The target is FliW, a flagellar assembly factor from Spirochaetales. Its site is a patch of mostly hydrophobic strand residues, bordered by loops that carry both aromatic and charged side chains.

Target sequence: MEIKTKAMGLVEIQDEQIIELVDGFYGFEEFHKYALLDSGKEPFFWVQSLDDQNLAFIVIDPFLFRPDYELDIDDELLKPIEAESPKDLLVFALVTIPPAGSPITANLQGPLIINKKNKKAFQAVLNDGKWNTKHDILAELNAAGRN

Starting minibinder, 94 residues: MSSKEYLEENFGVLKLYEVFTEEELEEIRKASKKLAKAYKKSKKYKDWKGELEELSELAEELAEKHGIPLNDVVWFVIVYFGGDGPFSFLLVPR

Computed backbone of the complex, before any changes:
């Protein structure tokens, strides 16, 4: 399947790359269909809207830099994506690349949660107080990877 | 290694500053600032979508003109001109 993206032009995707955000992202609630794409720039991926070729989000696997990351999500929030087990979940953190002199950050408080079986997804809000919206990715990698 | 150094080594260290003319770089800067201003006025995508489209079209034009993969131009713009605009913020849920 080919899709048109503004950032990468025509891109060939497989059906398993297509996800449906049941309520969209915060601020982008009208956009439900996305493709998970390699960005060509490790370790980042694109979450590209299928309805607006100019709309895409950069995401990262949060466990790469924060292996102690925990998802404390009420089962009621998992019902719309029909998830029955944590093992069925794929998790991404949305990334901000800020002005020069500021760190690259990941939003660990508002992760993208995907059910691997049906590709339904939602953006969660974690409220346990451990995670914030601006985790410094490189600082966390240095701390986790201690020589 | 700082975030800027990491991005320059891995994403934005492409020599596109040497490829694009000063006029082209200024066009990118102006479009990025216009997008940032629109985003600052409203966090609703519909209210700054047009400015994003303008910047994306400029990136596409530059990629075609110089024979550069569009993805490389897009990442160049994000890394060096993202600033306070929604490019950086588009990558973060609100």
């Amino acid at each position: 399947m080919e899709i048109k993206t503004k950032a990468m032009g025509l891109v060939e995707i497989q059906d398993e790359q297509i996800i449906e955000l049941v309520d969209g992202f915060y601020g982008f609630e009208e956009f439900h269909k996305y493709a998970l794409l390699d960005s060509g720039k490790e370790p980042f991926f694109w979450v590209q809207s299928l309805d607006d070729q100019n709309l895409a989000f950069i995401v990262i696997d949060p466990f790469l830099f924060r292996p102690d990351y925990e998802l404390d999500i009420d089962d009621e929030l998992l019902k719309p994506i029909e998830a029955e087990s944590p093992k069925d979940l794929l998790v991404f953190a949305l990334v901000t690349i800020p002005p020069a002199g500021s760190p690259i950050t990941a939003n660990l408080q508002g992760p993208l949660i995907i059910n691997k079986k049906n590709k339904k997804a939602f953006q969660a809000v974690l409220n346990d107080g451990k995670w914030n919206t601006k985790h410094d990715i490189l600082a966390e990698l240095n701390a986790a990877g201690r020589n | 290694m700082s975030s800027k150094e990491y991005l320059e080594e891995n994403f934005g260290v492409l020599k596109l500053y040497e490829v694009f003319t000063e006029e082209e770089l200024e066009e990118i800067r102006k479009a990025s600032k216009k997008l940032a201003k629109a985003y600052k006025k409203s966090k609703k995508y519909k209210d700054w979508k047009g400015e994003l489209e303008e910047l994306s079209e400029l990136a596409e034009e530059l990629a075609e003109k110089h024979g550069i993969p569009l993805n490389d131009v897009v990442w160049f713009v994000i890394v060096y001109f993202g600033g306070d605009g929604p490019f950086s913020f588009l990558l973060v849920p609100r």

All structures and changes in binding described here are computed predictions, and none has been measured.

In the starting model, the binder's fifth helix lays Trp75 and Ile78 against target Trp46 and Ile97. Its fourth helix runs past target Phe28, Asp52 and Asn54, while its first helix and C-terminal loop add further contacts. Each variant is made from the best design so far, called the working design, and compared with it.

D72W, in the fifth helix, makes the binder's predicted binding worse. Binder Asp72 forms a salt bridge with target Lys41, whereas the tryptophan variant cannot be placed reliably on the target. Losing the charge pair is a plausible cause, though the added bulk may also matter. Asp72 stays.

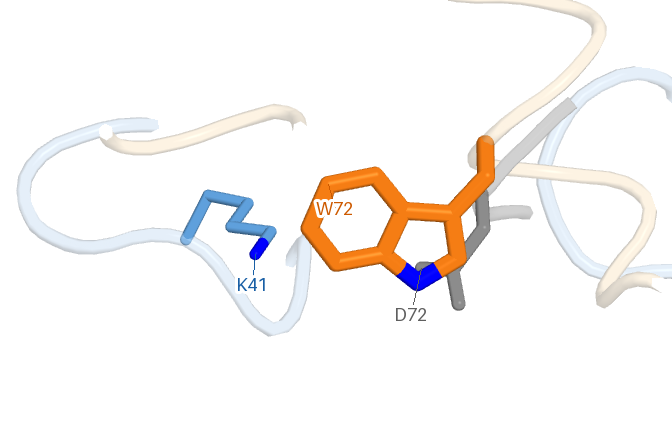
D72W beside target Lys41, with the old side chain in gray, the new one in orange and target residues in blue. These views use one predicted model apiece and draw its polar contacts as dashes; the discussion ignores those that don't recur across predictions.

Against the working design, the combination of L70Y, V74I, W75N and P93K likely loses on predicted binding, and by a wide margin. Binder Leu70 and Val74 originally rest on target Ala7, Trp75 lies among Lys41, Phe44, Trp46, Ile58 and Ile97, and Pro93 has no lasting contact. The variant has no dependable binding geometry. Removal of the large indole ring is a natural suspect, but four simultaneous substitutions cannot establish that.

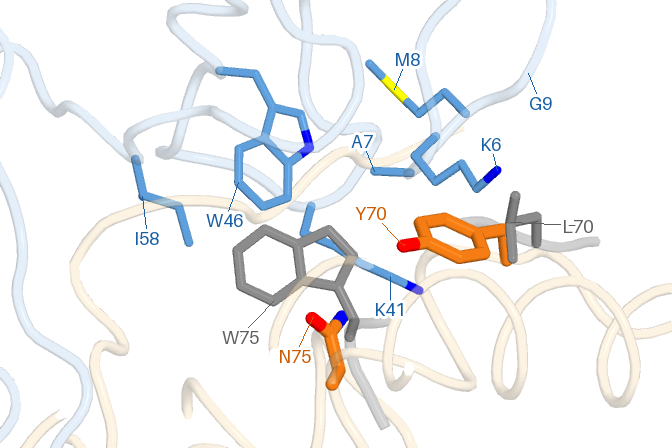
W75N and L70Y laid onto the earlier pose, with target residues including Ala7, Lys41, Trp46 and Ile58.

Judged against the working design, the variant with Y6F and W75N has a far looser predicted hold. In the first helix, binder Tyr6 touches target Leu138. Phenylalanine keeps that ring, while asparagine at 75 gives up a broad nonpolar surface, so W75N is the more drastic chemical change. The modelled complex is too uncertain to show new contacts.

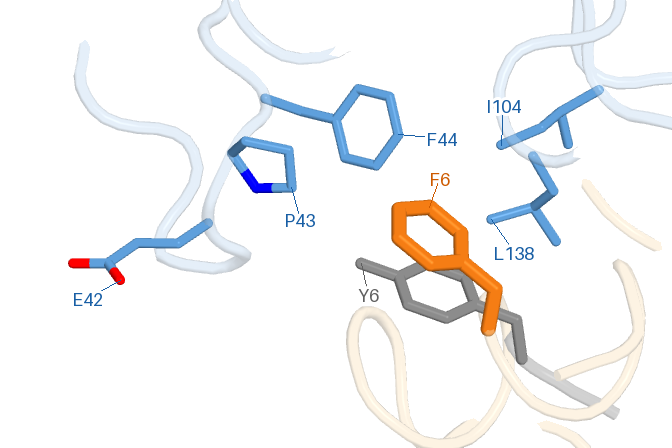
Y6F with target Glu42, Pro43, Phe44, Ile104 and Leu138.

The thing to know about Y6A with Y45L is that the pair greatly weakens the computed interaction. Binder Tyr45, in the fourth helix, nestles against target Phe28, Phe31 and Leu55 and hydrogen-bonds to Asp52. Leucine offers neither ring nor hydroxyl, and alanine at 6 removes most of the side chain that meets target Leu138. Either loss could contribute, and no convincing placement emerges.

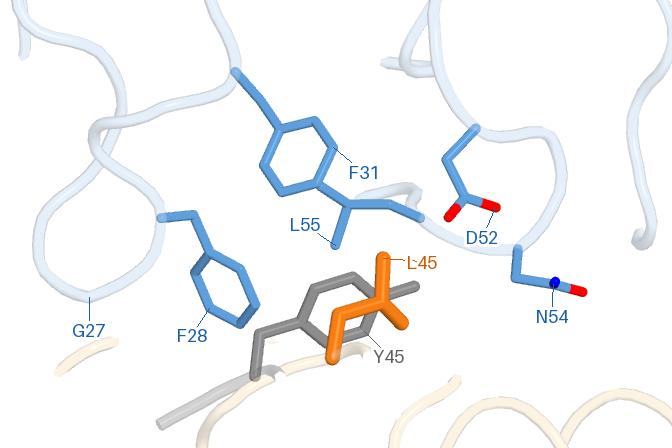
Y45L among target residues including Phe28, Phe31, Asp52 and Leu55.

Between the working design and a variant carrying F11Y, Y45R, E53Q and S88A, the better predicted binder is the working design, by far. Beforehand, binder Phe11 lies against target Lys41 and Phe44, Glu53 grazes Asn54, and Ser88 hydrogen-bonds to the backbone of Ile97. Arginine may suit the largely nonpolar surroundings of position 45 poorly, but the variant's position is unresolved and the effects cannot be separated.

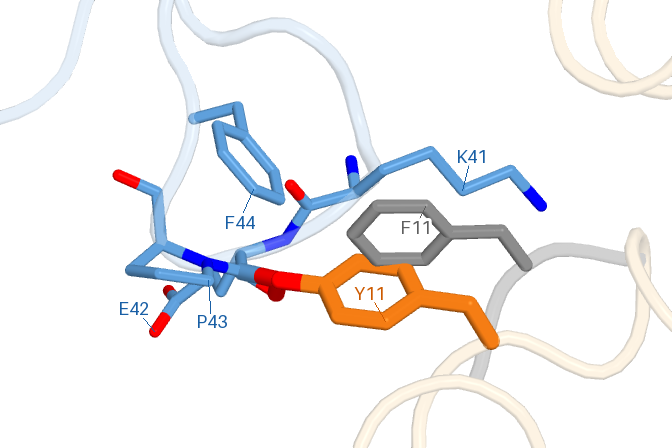
F11Y beside target Lys41, Glu42, Pro43 and Phe44.

P93G leaves predicted binding about the same. Neither proline nor glycine at this position in the binder's terminal loop keeps in touch with the target, which may be why such different backbone flexibility matters so little. The working design retains Pro93.

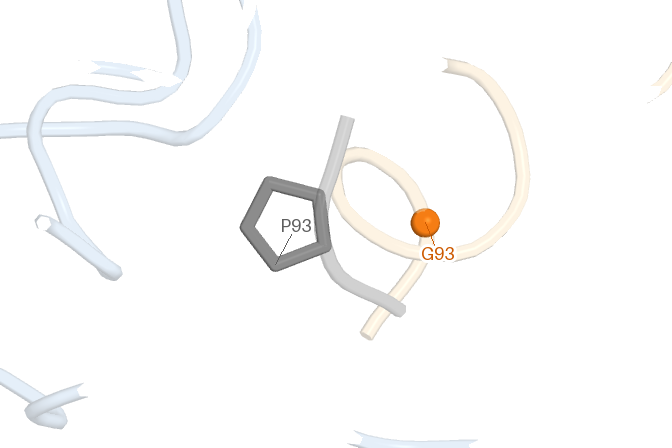
P93G, with the old binder laid onto the new pose and no target residue close enough to draw.

Set against the working design, Y6H with Y45H is expected to lose heavily on binding. Histidine is aromatic, but it is smaller and more polar than tyrosine. It may fail to replace binder Tyr6 against target Leu138, Tyr45 against Phe28 and Phe31, or both. There is no trustworthy model of the complex to decide.

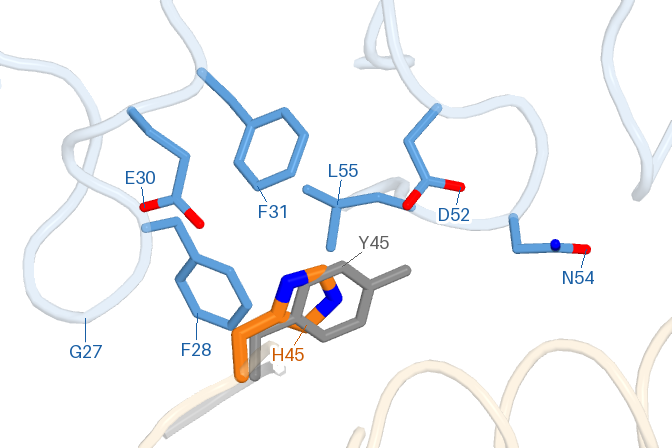
Y45H laid onto the earlier pose, near target Phe28, Phe31, Asp52 and Leu55.

Compared with the working design, the L91A variant has a firmer predicted hold. Leu91, in the binder's terminal loop, sits against target Val95, whereas alanine only brushes Tyr26 and Phe28. Elsewhere, binder Glu60 loses its salt bridge to target Lys6. These contacts do not explain the gain, although a smaller side chain might let the loop settle differently. L91A is carried forward.

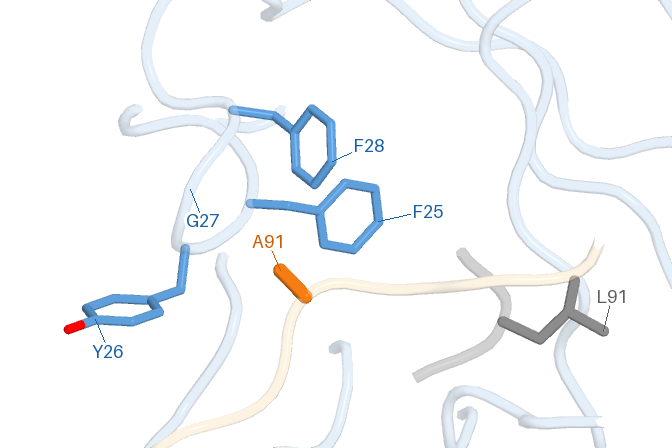
L91A, with the old binder laid onto the new pose, near target Phe25, Tyr26, Gly27 and Phe28.

Together, E60Q and W75D sharply weaken the modelled interaction. By now binder Glu60 only skims target Lys4, while Trp75 still occupies the patch around Phe44, Trp46 and Ile58. The variant cannot be positioned with confidence. A short, charged aspartate would be costly to bury in that patch, even near target Lys41, making W75D the likelier cause.

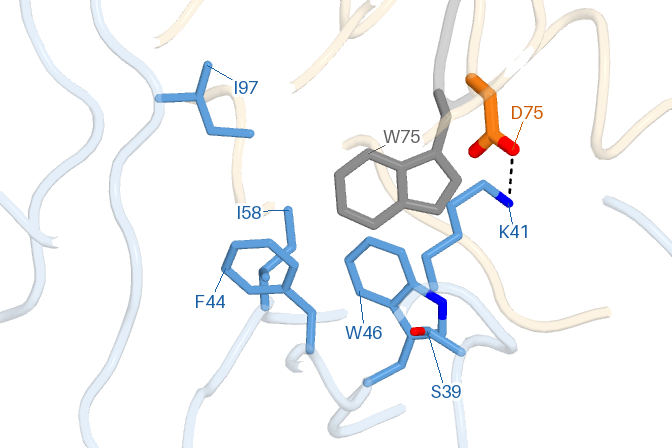
W75D with target Ser39, Lys41, Phe44, Trp46, Ile58 and Ile97.

Of the working design and a variant with L70D, G83F, P86V and L90E, the working design is predicted to bind far better. Two of the substitutions put acids at nonpolar contacts: binder Leu70 meets target Ala7, and Leu90 now meets Phe57 and Leu94. Binder Gly83 lightly touches target Ile97, Pro98 and Pro99, where phenylalanine might crowd, and Pro86 has no stable partner. With no reliable placement, these explanations remain possibilities.

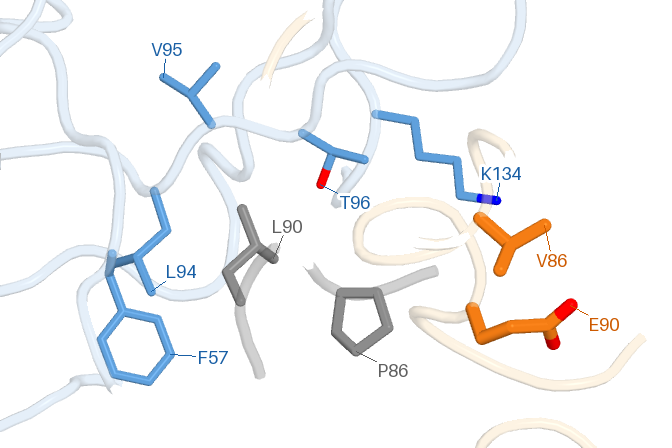
L90E and P86V laid onto the earlier pose, with target Phe57, Leu94, Val95, Thr96 and Lys134.

S56D with F87I makes the design bind better in the prediction. In the fourth helix, Asp56 keeps serine's hydrogen bond to target Asn54, fits against Asn54 and Lys6, and adds a salt bridge to that lysine. In the loop, Phe87 had leaned on Lys6, while Ile87 only grazes Lys6, Ala56 and Phe57. Binder Glu53 also settles against target Asn54, and Glu60 hydrogen-bonds to Gln53. The new charge pair is an appealing explanation, though it is not tested alone. Both substitutions join the working design.

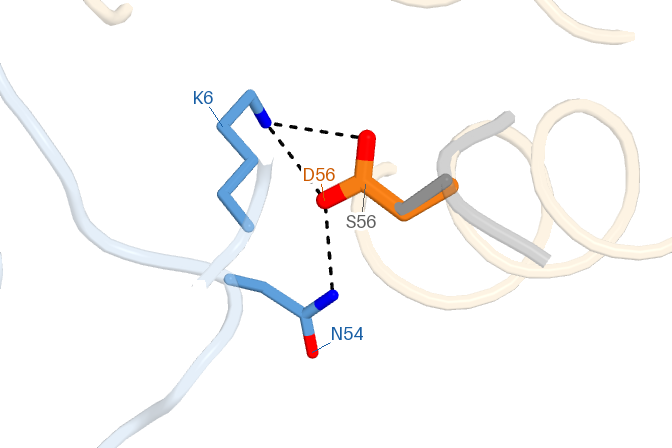
S56D beside target Lys6 and Asn54.

Against this working design, the set N10R, V19I, F89Y and V92A likely wins on computed binding. Binder Asn10 has no persistent contact, but Arg10 reaches from the first helix to target Glu42, forming a salt bridge and a hydrogen bond to its backbone. Residue 89 shifts from target Thr96 to Phe28 on becoming tyrosine. Ala92 gives up valine's faint contacts with Tyr26 and Asn107, and residue 19, in the second helix, stays out of the interface. Arg10 and Tyr89 are plausible contributors, and all four substitutions are kept.

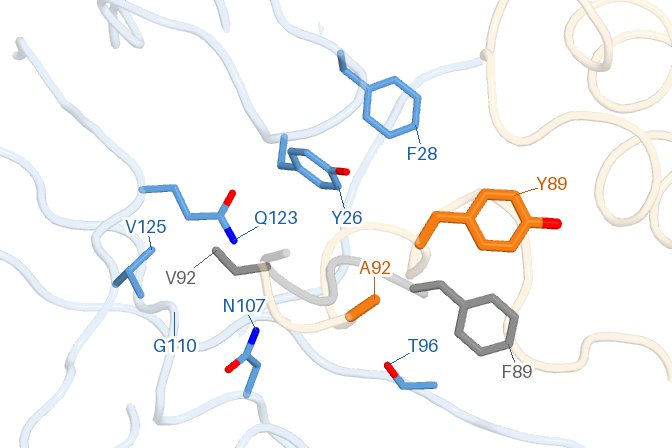
F89Y and V92A, with target residues including Tyr26, Phe28, Thr96 and Asn107.

Judged against the working design, the variant with L70K and G82F has a looser predicted hold. Binder Lys70 preserves leucine's contact with target Ala7 and adds a hydrogen bond to the backbone of Lys6. Phe82 loses glycine's light touch on target Pro98 and Pro99. The contacts give no clear reason for the decline; perhaps the loop needs glycine's flexibility, or position 70 prefers a nonpolar residue. Neither substitution is kept.

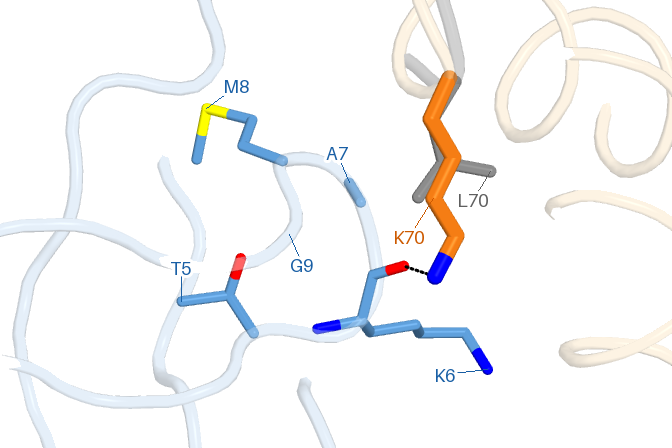
L70K beside target Thr5, Lys6, Ala7, Met8 and Gly9.

The thing to know about W75N alone is that it greatly weakens the predicted interaction. Binder Trp75 spans target Lys41, Phe44, Trp46, Ile58 and Ile97, while asparagine scarcely reaches Trp46. New contacts from binder Tyr6 and Asn71 do not compensate, and Ser88 loses contact with target Thr96. This variant isolates position 75 and suggests that losing the tryptophan could have been enough to undo the earlier combinations that replaced it.

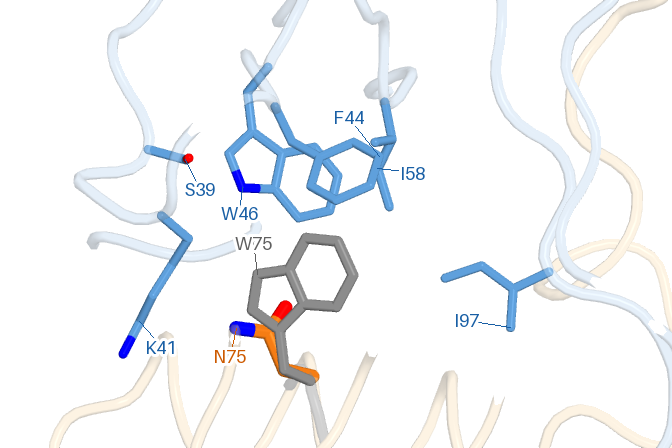
W75N with target Ser39, Lys41, Phe44, Trp46, Ile58 and Ile97.

Of the working design and the R94Q variant, neither is clearly the better predicted binder. The binder's terminal Arg94 rests on target Val125, and glutamine lets that contact go. Binder Ser88 again leaves target Thr96, so both contacts appear to contribute little. Arg94 stays.

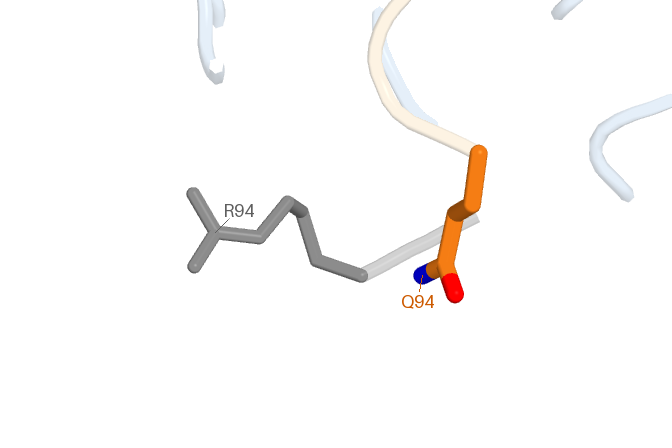
R94Q, with the old binder laid onto the new pose and no target residue near enough to show.

D56S with I87F, which restores the starting residues at both positions, makes predicted binding worse. Binder Ser56 still hydrogen-bonds to target Asn54 but has no salt bridge to Lys6, and Glu53 slips away from Asn54. Phe87 trades isoleucine's slight contacts with Ala56 and Ile58 for packing and a backbone hydrogen bond with Lys6, apparently too little in return. The reversal supports keeping Asp56 and Ile87 as a pair.

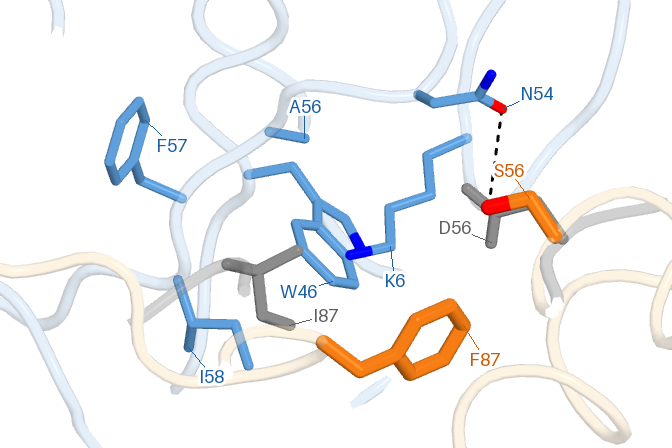
D56S and I87F, with target residues including Lys6, Asn54, Ala56 and Ile58.

Against the working design, E53N likely ties on predicted binding. Binder Glu53 touches target Asn54 and sits near the similarly charged Asp52. Asparagine keeps the contact and removes the charge, so the tie suggests that any repulsion is mild or that its relief is offset. Binder Ser88 also parts from target Thr96. Glu53 is retained.

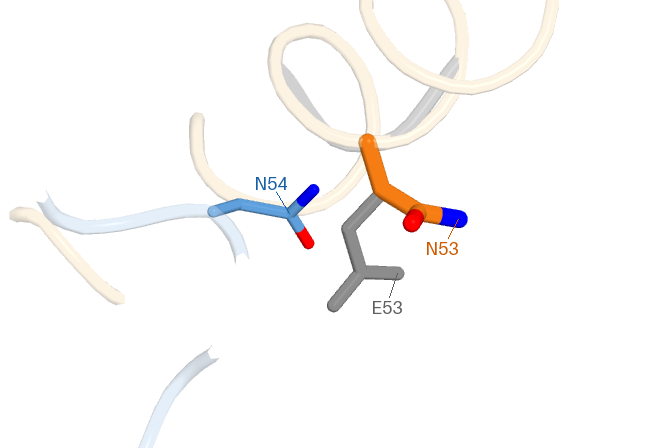
E53N beside target Asn54.

The best design overall carries N10R, V19I, S56D, F87I, F89Y, L91A and V92A. It is predicted to bind far better than the start, and its interface is modelled with confidence.

Final sequence: MSSKEYLEERFGVLKLYEIFTEEELEEIRKASKKLAKAYKKSKKYKDWKGELEELDELAEELAEKHGIPLNDVVWFVIVYFGGDGPISYLAAPR

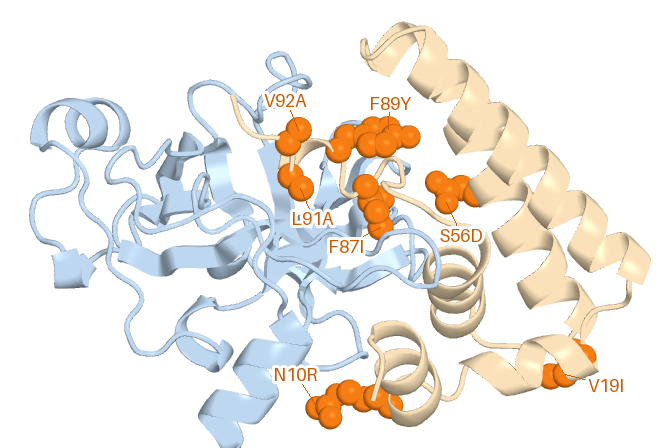
The final complex, with the target in pale blue, the binder in pale orange and side chains that differ from the start as orange spheres.

The predictions favor a binder that covers FliW's patch of Phe44, Trp46, Ile58 and Ile97 with a large aromatic side chain, here Trp75. They also favor tyrosine at binder position 45, where it can meet target Phe28 and Phe31 while bonding to Asp52, although that evidence comes only from combined substitutions. Around these anchors, the preferred designs pair opposite charges: binder Asp72 with target Lys41, Asp56 with Lys6, and Arg10 with Glu42. Of those binder positions, only 72 is tested alone.

In the binder's terminal loop, alanine is favored over leucine at 91, Ile87 and Tyr89 belong to improving combinations, and positions 93 and 94 tolerate the changes tried. The predictions argue most strongly against a small polar or acidic residue at 75. They also discourage replacing Asp72 with a bulky aromatic and, more tentatively, giving up Tyr45 or putting charges in place of Leu70 and Leu90.